Engineer: How does an antibody grip a surface where flexible, positively charged side chains surround exposed hydrophobic ones? That is the problem posed by the protein with UniProt accession Q0ATU2.

The target sequence: MLDKKARIRTSREYRNVFEKGKRLSGRFLIIYYVENALDNNRFGFITNKKIGMAVIRNRIKRQLRAIVREYQGQVKNKHDIVLVARAGIGKSSFEGMEKDYIAIMKKAGLFARNANKID

The starting antibody Fv: VH: QVQLVQSGAEVKKPGSSVKVSCKASGYTFTSYYMHWVRQAPGQGLEWIGYINPSTGYTRYNQKFKDKATITADESTNTAYMELSSLRSEDTAVYYCARGDEWYSDFDYWGQGTLVTVSS VL: DIQMTQSPSTLSASVGDRVTITCSASSSIGYMHWYQQKPGKAPKLLIYDASYLESGVPARFSGSGSGTEFTLTISSLQPDDFATYYCQQYNSYPLTFGQGTKVEVK

The two are predicted to dock like this:
Amino acid sequence: MLDKKARIRTSREYRNVFEKGKRLSGRFLIIYYVENALDNNRFGFITNKKIGMAVIRNRIKRQLRAIVREYQGQVKNKHDIVLVARAGIGKSSFEGMEKDYIAIMKKAGLFARNANKID
Amino acid sequence: QVQLVQSGAEVKKPGSSVKVSCKASGYTFTSYYMHWVRQAPGQGLEWIGYINPSTGYTRYNQKFKDKATITADESTNTAYMELSSLRSEDTAVYYCARGDEWYSDFDYWGQGTLVTVSS
Amino acid sequence: DIQMTQSPSTLSASVGDRVTITCSASSSIGYMHWYQQKPGKAPKLLIYDASYLESGVPARFSGSGSGTEFTLTISSLQPDDFATYYCQQYNSYPLTFGQGTKVEVK
Repeated sequence: MLDKKARIRTSREYRNVFEKGKRLSGRFLIIYYVENALDNNRFGFITNKKIGMAVIRNRIKRQLRAIVREYQGQVKNKHDIVLVARAGIGKSSFEGMEKDYIAIMKKAGLFARNANKID
Repeated sequence: QVQLVQSGAEVKKPGSSVKVSCKASGYTFTSYYMHWVRQAPGQGLEWIGYINPSTGYTRYNQKFKDKATITADESTNTAYMELSSLRSEDTAVYYCARGDEWYSDFDYWGQGTLVTVSS
Repeated sequence: DIQMTQSPSTLSASVGDRVTITCSASSSIGYMHWYQQKPGKAPKLLIYDASYLESGVPARFSGSGSGTEFTLTISSLQPDDFATYYCQQYNSYPLTFGQGTKVEVK
């Protein structure tokens, strides 16, 4: 589970990312990201009813949190990052989600200079 | 019964301004973004910008940044778009459209407002 | 800006025909939306995220594709389907539409 200070928590924090940040779409995910004024990164996770029932949405959130936790040490600091699950994500595998996350984060330039360790 | 009802057609002279209204009903006004899209006669669709009615935050297509001003009034569930310094090439049908925050899919549209700019 | 290019610009077809419209993005966008517009009317959302039918849209409409190439298919054209169709990307701002494909009576 992500550390408490690495979580986006309030509606205002989420809105700041959506309204002031950049957006990139992947196969299963959309990311929104913006620089923050902190010394750390914060992550948020959005699943909505286009994905399916609450059980499915909660499972997807847990899987995305696990993926983010695995790679969080590779992410450039001082960013608020929101992962939005796309409608088709329920049919993906964990490995498919993970691959998509890596690709999007590389495209966004959000992985640190030693990002080739991830390949 | 989501409805977006726009103000009536306008005929304007070059150099004047116009303010188009879009009154929303049948949903929580602040839960969706309101977008503006134009269609010149015989032409396709062109995105102008949006407002988040809950915060007042706006984003514009750079092409329209100095032309359009988008506002919203929460108390009347009404969005507005003002076009300034009108020129003949601003002649078009202007639509408001409700957009999902995450997908920017426009599931409900106003009926359109024809703005004609002629000498 | 991401340019969306539709093909063909105009398509003549008869009731019962299978109709295919394509939309190409100038760079990889992931997914996109399709709209139908009839003369004098506002556009209507048909398909979101390339392949998901909006509520109330007939099952003869389908969409596919990802990345840069997308297809809208009408399996058996009906009189109600003569209209102009637009694709729309949402990968980056500004949001952009294709130039439109008019499906008209042969």

Analyst: All structures and binding effects here are computed rather than measured. HC and LC mark the binder's heavy and light chains, each numbered sequentially, and unprefixed residues are the target's.

Engineer: The start has no reliable pose, so its contacts are unknown. Does HC G99→A, in CDR-H3, weaken or strengthen binding?

Analyst: Neither; predicted binding stays equally poor, with no settled pose. The alanine is nevertheless carried into the working design.

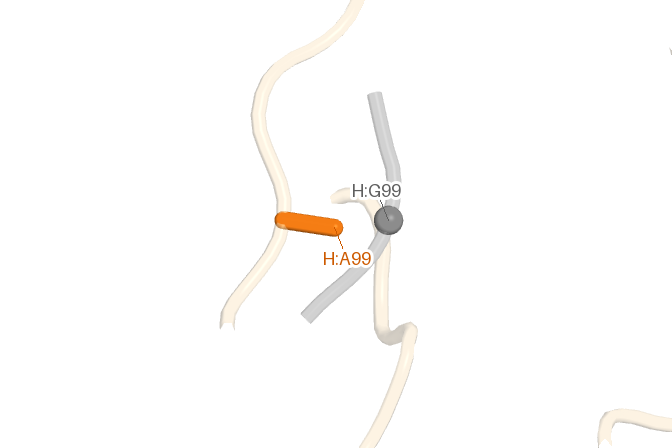
HC G99→A has no target residue near enough to draw; close-ups show old side chains gray, new ones orange and target residues blue. These views use one predicted model apiece and draw its polar contacts as dashes; the text counts only contacts that most of the models share.

Engineer: Are HC Y32→W in CDR-H1, HC Y57→H in CDR-H2 and LC N91→W in CDR-L3 bad news together?

Analyst: No, the prediction is neutral news. These new rings leave the pose unresolved and are dropped.

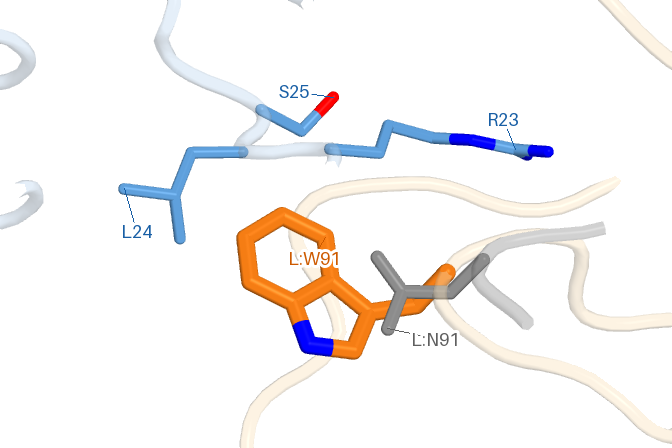
LC N91→W is shown with target R23, L24 and S25.

Engineer: Does combining HC A99→G with LC G30→Y in CDR-L1 and LC Y52→S in CDR-L2 reduce affinity?

Analyst: No, modelled affinity seems just as poor. No dependable contacts emerge, and the working design stands.

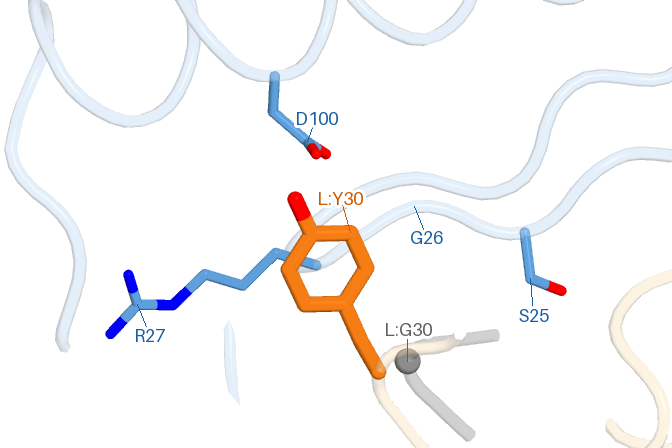
LC G30→Y is shown with target S25, G26, R27 and D100, the old binder overlaid on the new pose.

Engineer: Does HC A99→G with LC S28→D and LC G30→S, both in CDR-L1, weaken or strengthen binding?

Analyst: Neither; it's predicted to stay poor. The pose is still uncertain, and the variant is set aside.

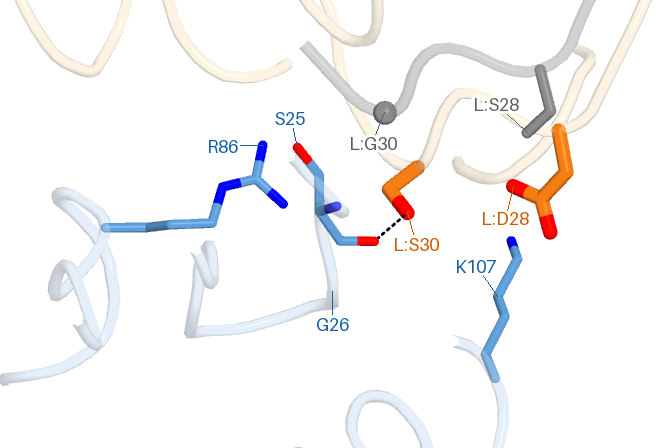
LC G30→S and LC S28→D are shown with target S25, G26, R86 and K107.

Engineer: Take those same three substitutions and add HC E101→M in CDR-H3. Is that bad news?

Analyst: No, good news: predicted binding rises, and all four enter the working design. A defined pose appears, with HC M101 against F18. LC S30 hydrogen-bonds to the S25 backbone, LC D28 grazes K107, and HC G99 makes no lasting contact. Only the methionine separates this from the previous variant, so it makes the difference here, probably by giving F18 a nonpolar partner.

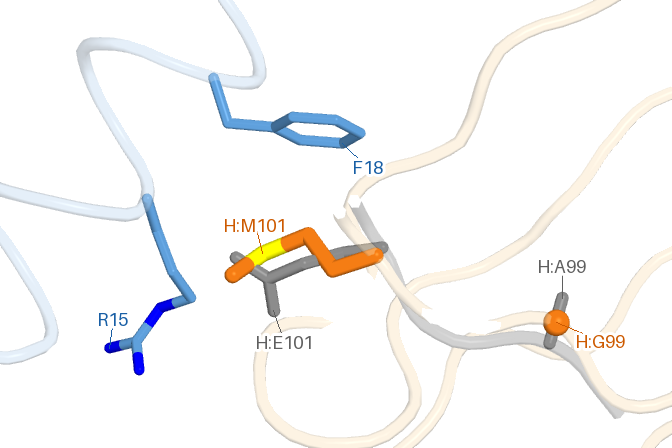
HC E101→M and HC A99→G are shown with target R15 and F18.

Engineer: LC Y31, in CDR-L1, lies against R27 and R86 and hydrogen-bonds to the R27 backbone. Does LC Y31→Q reduce affinity?

Analyst: Yes, predicted affinity falls sharply, and the pose becomes unreliable. Glutamine can hydrogen-bond, but probably cannot replace a broad ring lying against arginines. The tyrosine stays.

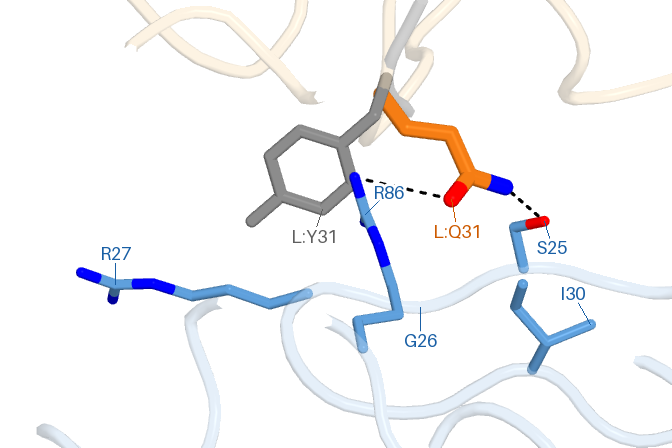
LC Y31→Q is shown with target S25, G26, R27, I30 and R86.

Engineer: HC G99 has no consistent target partner. Does HC G99→T weaken or strengthen binding?

Analyst: It greatly weakens predicted binding and leaves no clear pose, so glycine stays. Direct contacts don't explain this. A branched side chain may disturb CDR-H3 in this particular sequence.

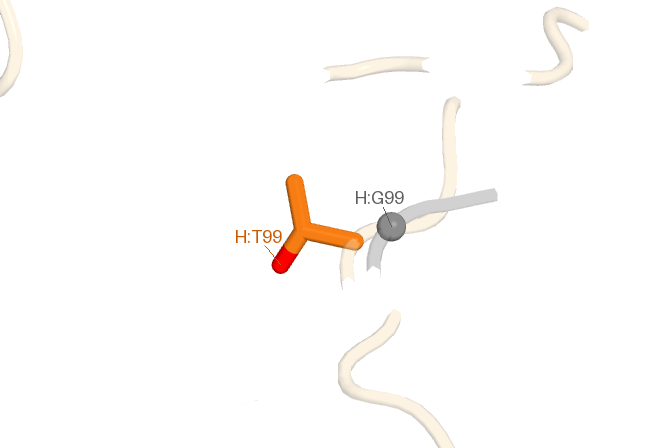
HC G99→T is shown with no target residue near enough to draw.

Engineer: HC M101 rests on F18, and LC D49, in CDR-L2, forms a salt bridge with R86. Is HC M101→E with LC D49→E bad news?

Analyst: Yes, predicted binding suffers badly, and neither is kept. The pose becomes uncertain. Charge beside F18 or a longer acid at R86 could be responsible, but this variant cannot separate them.

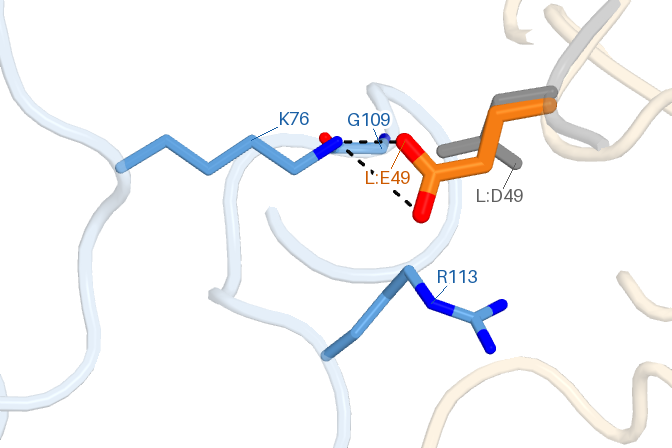
LC D49→E is shown with target K76, G109 and R113, the old binder overlaid on the new pose.

Engineer: HC S54, in CDR-H2, only brushes R15. Does HC S54→E with HC M101→E reduce affinity?

Analyst: Yes, computed affinity drops steeply, again without a trustworthy pose, and both are discarded. Losing methionine is common to this variant and the last, which suggests this working design depends on it, though neither isolates it.

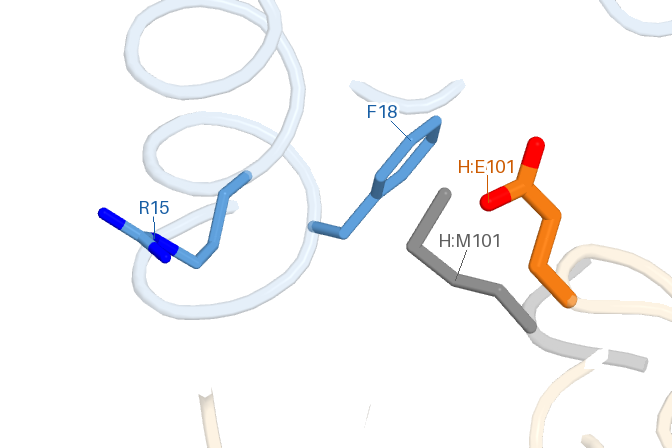
HC M101→E is shown with target R15 and F18.

Engineer: HC D105, in CDR-H3, forms a salt bridge with K50, and LC S30 touches S25 and bonds to its backbone. Does HC D105→Y with LC S30→G weaken or strengthen binding?

Analyst: It greatly strengthens predicted binding, and both join the working design. HC Y105 lies against K50, while LC G30 hardly reaches S25. Elsewhere, HC T30 and HC Y33 gain contacts with R15, and HC Y50 with F18, although HC Y57 and LC Y31 lose hydrogen bonds to the target backbone. The ring may suit lysine's hydrocarbon stem, or glycine may let the interface resettle. Neither can be credited alone.

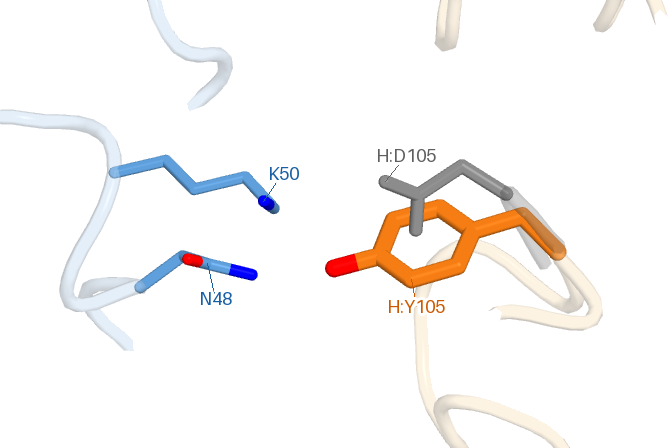
HC D105→Y is shown with target N48 and K50.

Engineer: HC S54 still only skims R15. Is HC S54→E alone bad news?

Analyst: No, it's neutral news: predicted binding is about the same. The glutamate forms a salt bridge with R15, and contacts shift around R23 and R86. The cost of stripping water from the charges may cancel their attraction. Serine stays.

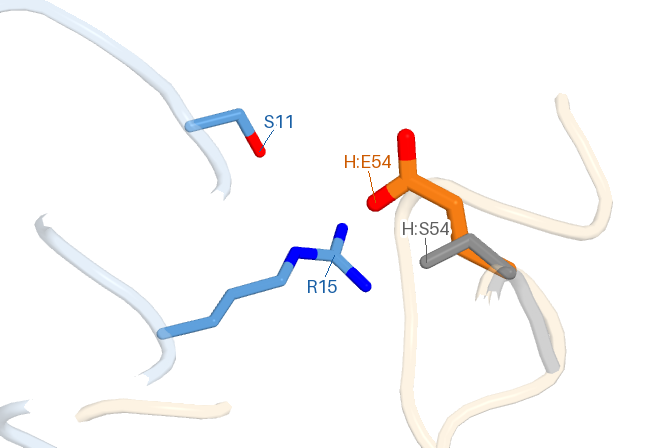
HC S54→E is shown with target S11 and R15.

Engineer: HC Y33, in CDR-H1, spans R15, F18 and E19 on a target helix and hydrogen-bonds to E19. Does HC Y33→V reduce affinity?

Analyst: Yes, modelled affinity seems to decrease. Valine reaches only F18, and HC T30, HC N52 and HC M101 lose contacts with R15. HC S54 and HC T55 pick up that arginine, apparently without making up for tyrosine's reach and hydroxyl. Tyrosine is retained.

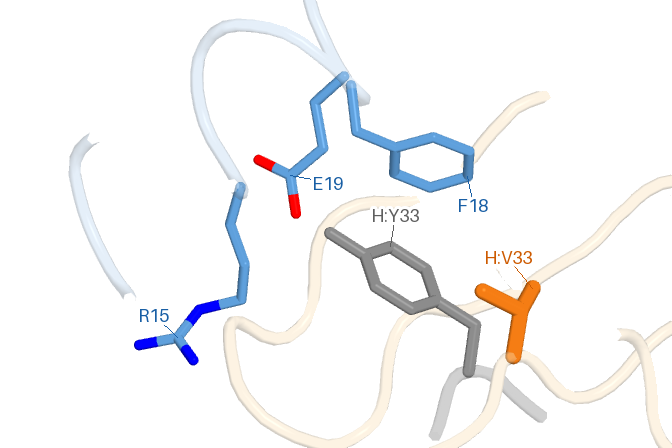
HC Y33→V is shown with target R15, F18 and E19.

Engineer: HC M101 now touches R15 and F18, while HC G99 still lacks a partner. LC Y90, in CDR-L3, meets R23 and I30, its backbone bonding to R23. Do HC G99→T, HC M101→E and LC Y90→F together weaken or strengthen binding?

Analyst: Neither; predicted binding is roughly steady, and the working design stands. HC E101 keeps both contacts and adds a salt bridge with R15, while LC F90 retains only the packing against R23. Gains and losses may offset each other.

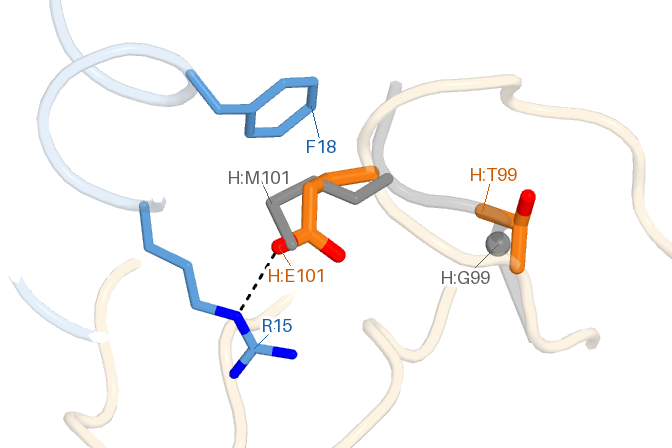
HC M101→E and HC G99→T are shown with target R15 and F18.

Engineer: HC F106, in CDR-H3, has no stable contact with the target. Is HC F106→M bad news?

Analyst: Yes, predicted binding suffers, so phenylalanine stays. Methionine has no target partner either, but HC T30, HC Y33 and HC Y50 lose contacts at R15 and F18, despite gains at A85, K107 and R23. The ring probably supports the binding loops from within.

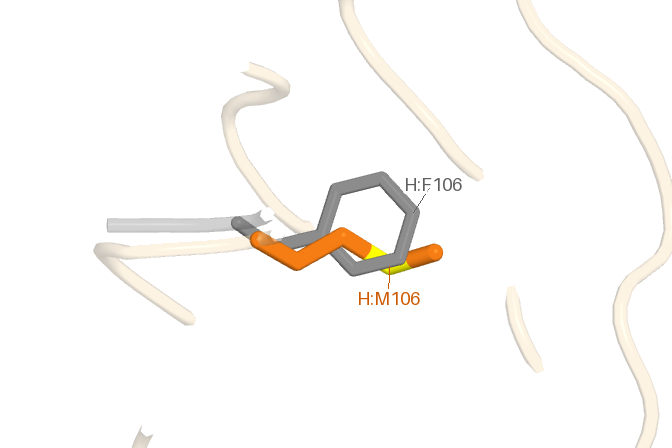
HC F106→M is shown with no target residue near enough to draw.

Engineer: Does HC G99→T with HC M101→E, leaving LC Y90 intact, reduce affinity?

Analyst: No, predicted affinity seems steady, and the pair is not adopted. HC E101 takes over methionine's packing, bridges to R15 and bonds through its backbone to target Y32. Both substitutions appeared in much poorer variants earlier, so context matters. The interface with HC Y105 and LC G30 may be more tolerant, or the two substitutions may accommodate each other.

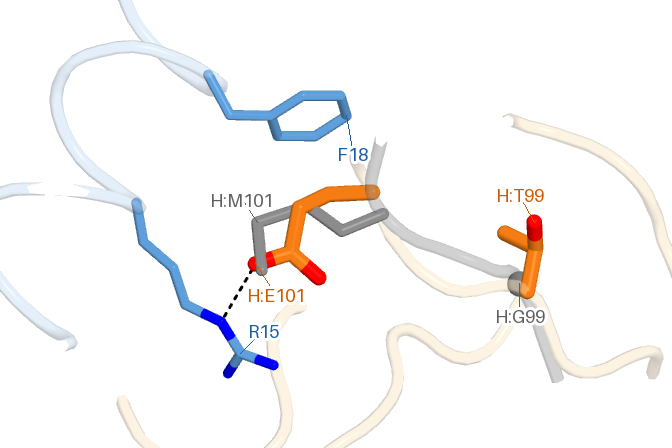
HC M101→E and HC G99→T are shown beside target R15 and F18.

Engineer: Which design comes out best overall?

Analyst: The one carrying HC E101→M, HC D105→Y and LC S28→D relative to the start. It is predicted to bind far better, with a confidently modelled interface.

Its sequence: VH: QVQLVQSGAEVKKPGSSVKVSCKASGYTFTSYYMHWVRQAPGQGLEWIGYINPSTGYTRYNQKFKDKATITADESTNTAYMELSSLRSEDTAVYYCARGDMWYSYFDYWGQGTLVTVSS VL: DIQMTQSPSTLSASVGDRVTITCSASSDIGYMHWYQQKPGKAPKLLIYDASYLESGVPARFSGSGSGTEFTLTISSLQPDDFATYYCQQYNSYPLTFGQGTKVEVK

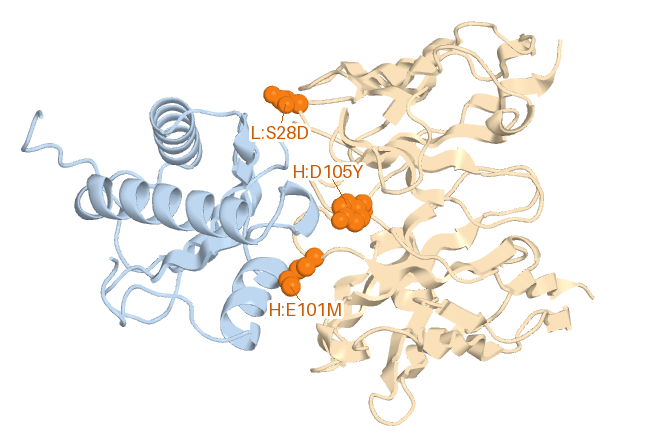
The whole final complex is shown with the target pale blue, the binder pale orange and side chains that differ from the start as orange spheres.

Engineer: So what does this target want from a binder?

Analyst: The predictions favor nonpolar coverage of its hydrophobic patch. HC W102, never varied, contacts target Y14, F18, Y32, I46, V82 and V84, while HC M101 and HC Y50 add to the cover on F18. Around that patch, they favor tyrosines against long charged side chains: HC Y33 at R15 and E19, HC Y105 at K50, LC Y31 at R86 and LC Y90 at R23. The acids LC D49 and LC E54 pair with R86 and K50, though their individual worth is untested.

An extra salt bridge to R15 brings no clear predicted gain. The predictions argue against removing the rings at HC Y33, LC Y31 and HC F106. They also make HC G99 and HC M101 the safer choices, since threonine and glutamate there hold up only as a pair in the improved interface.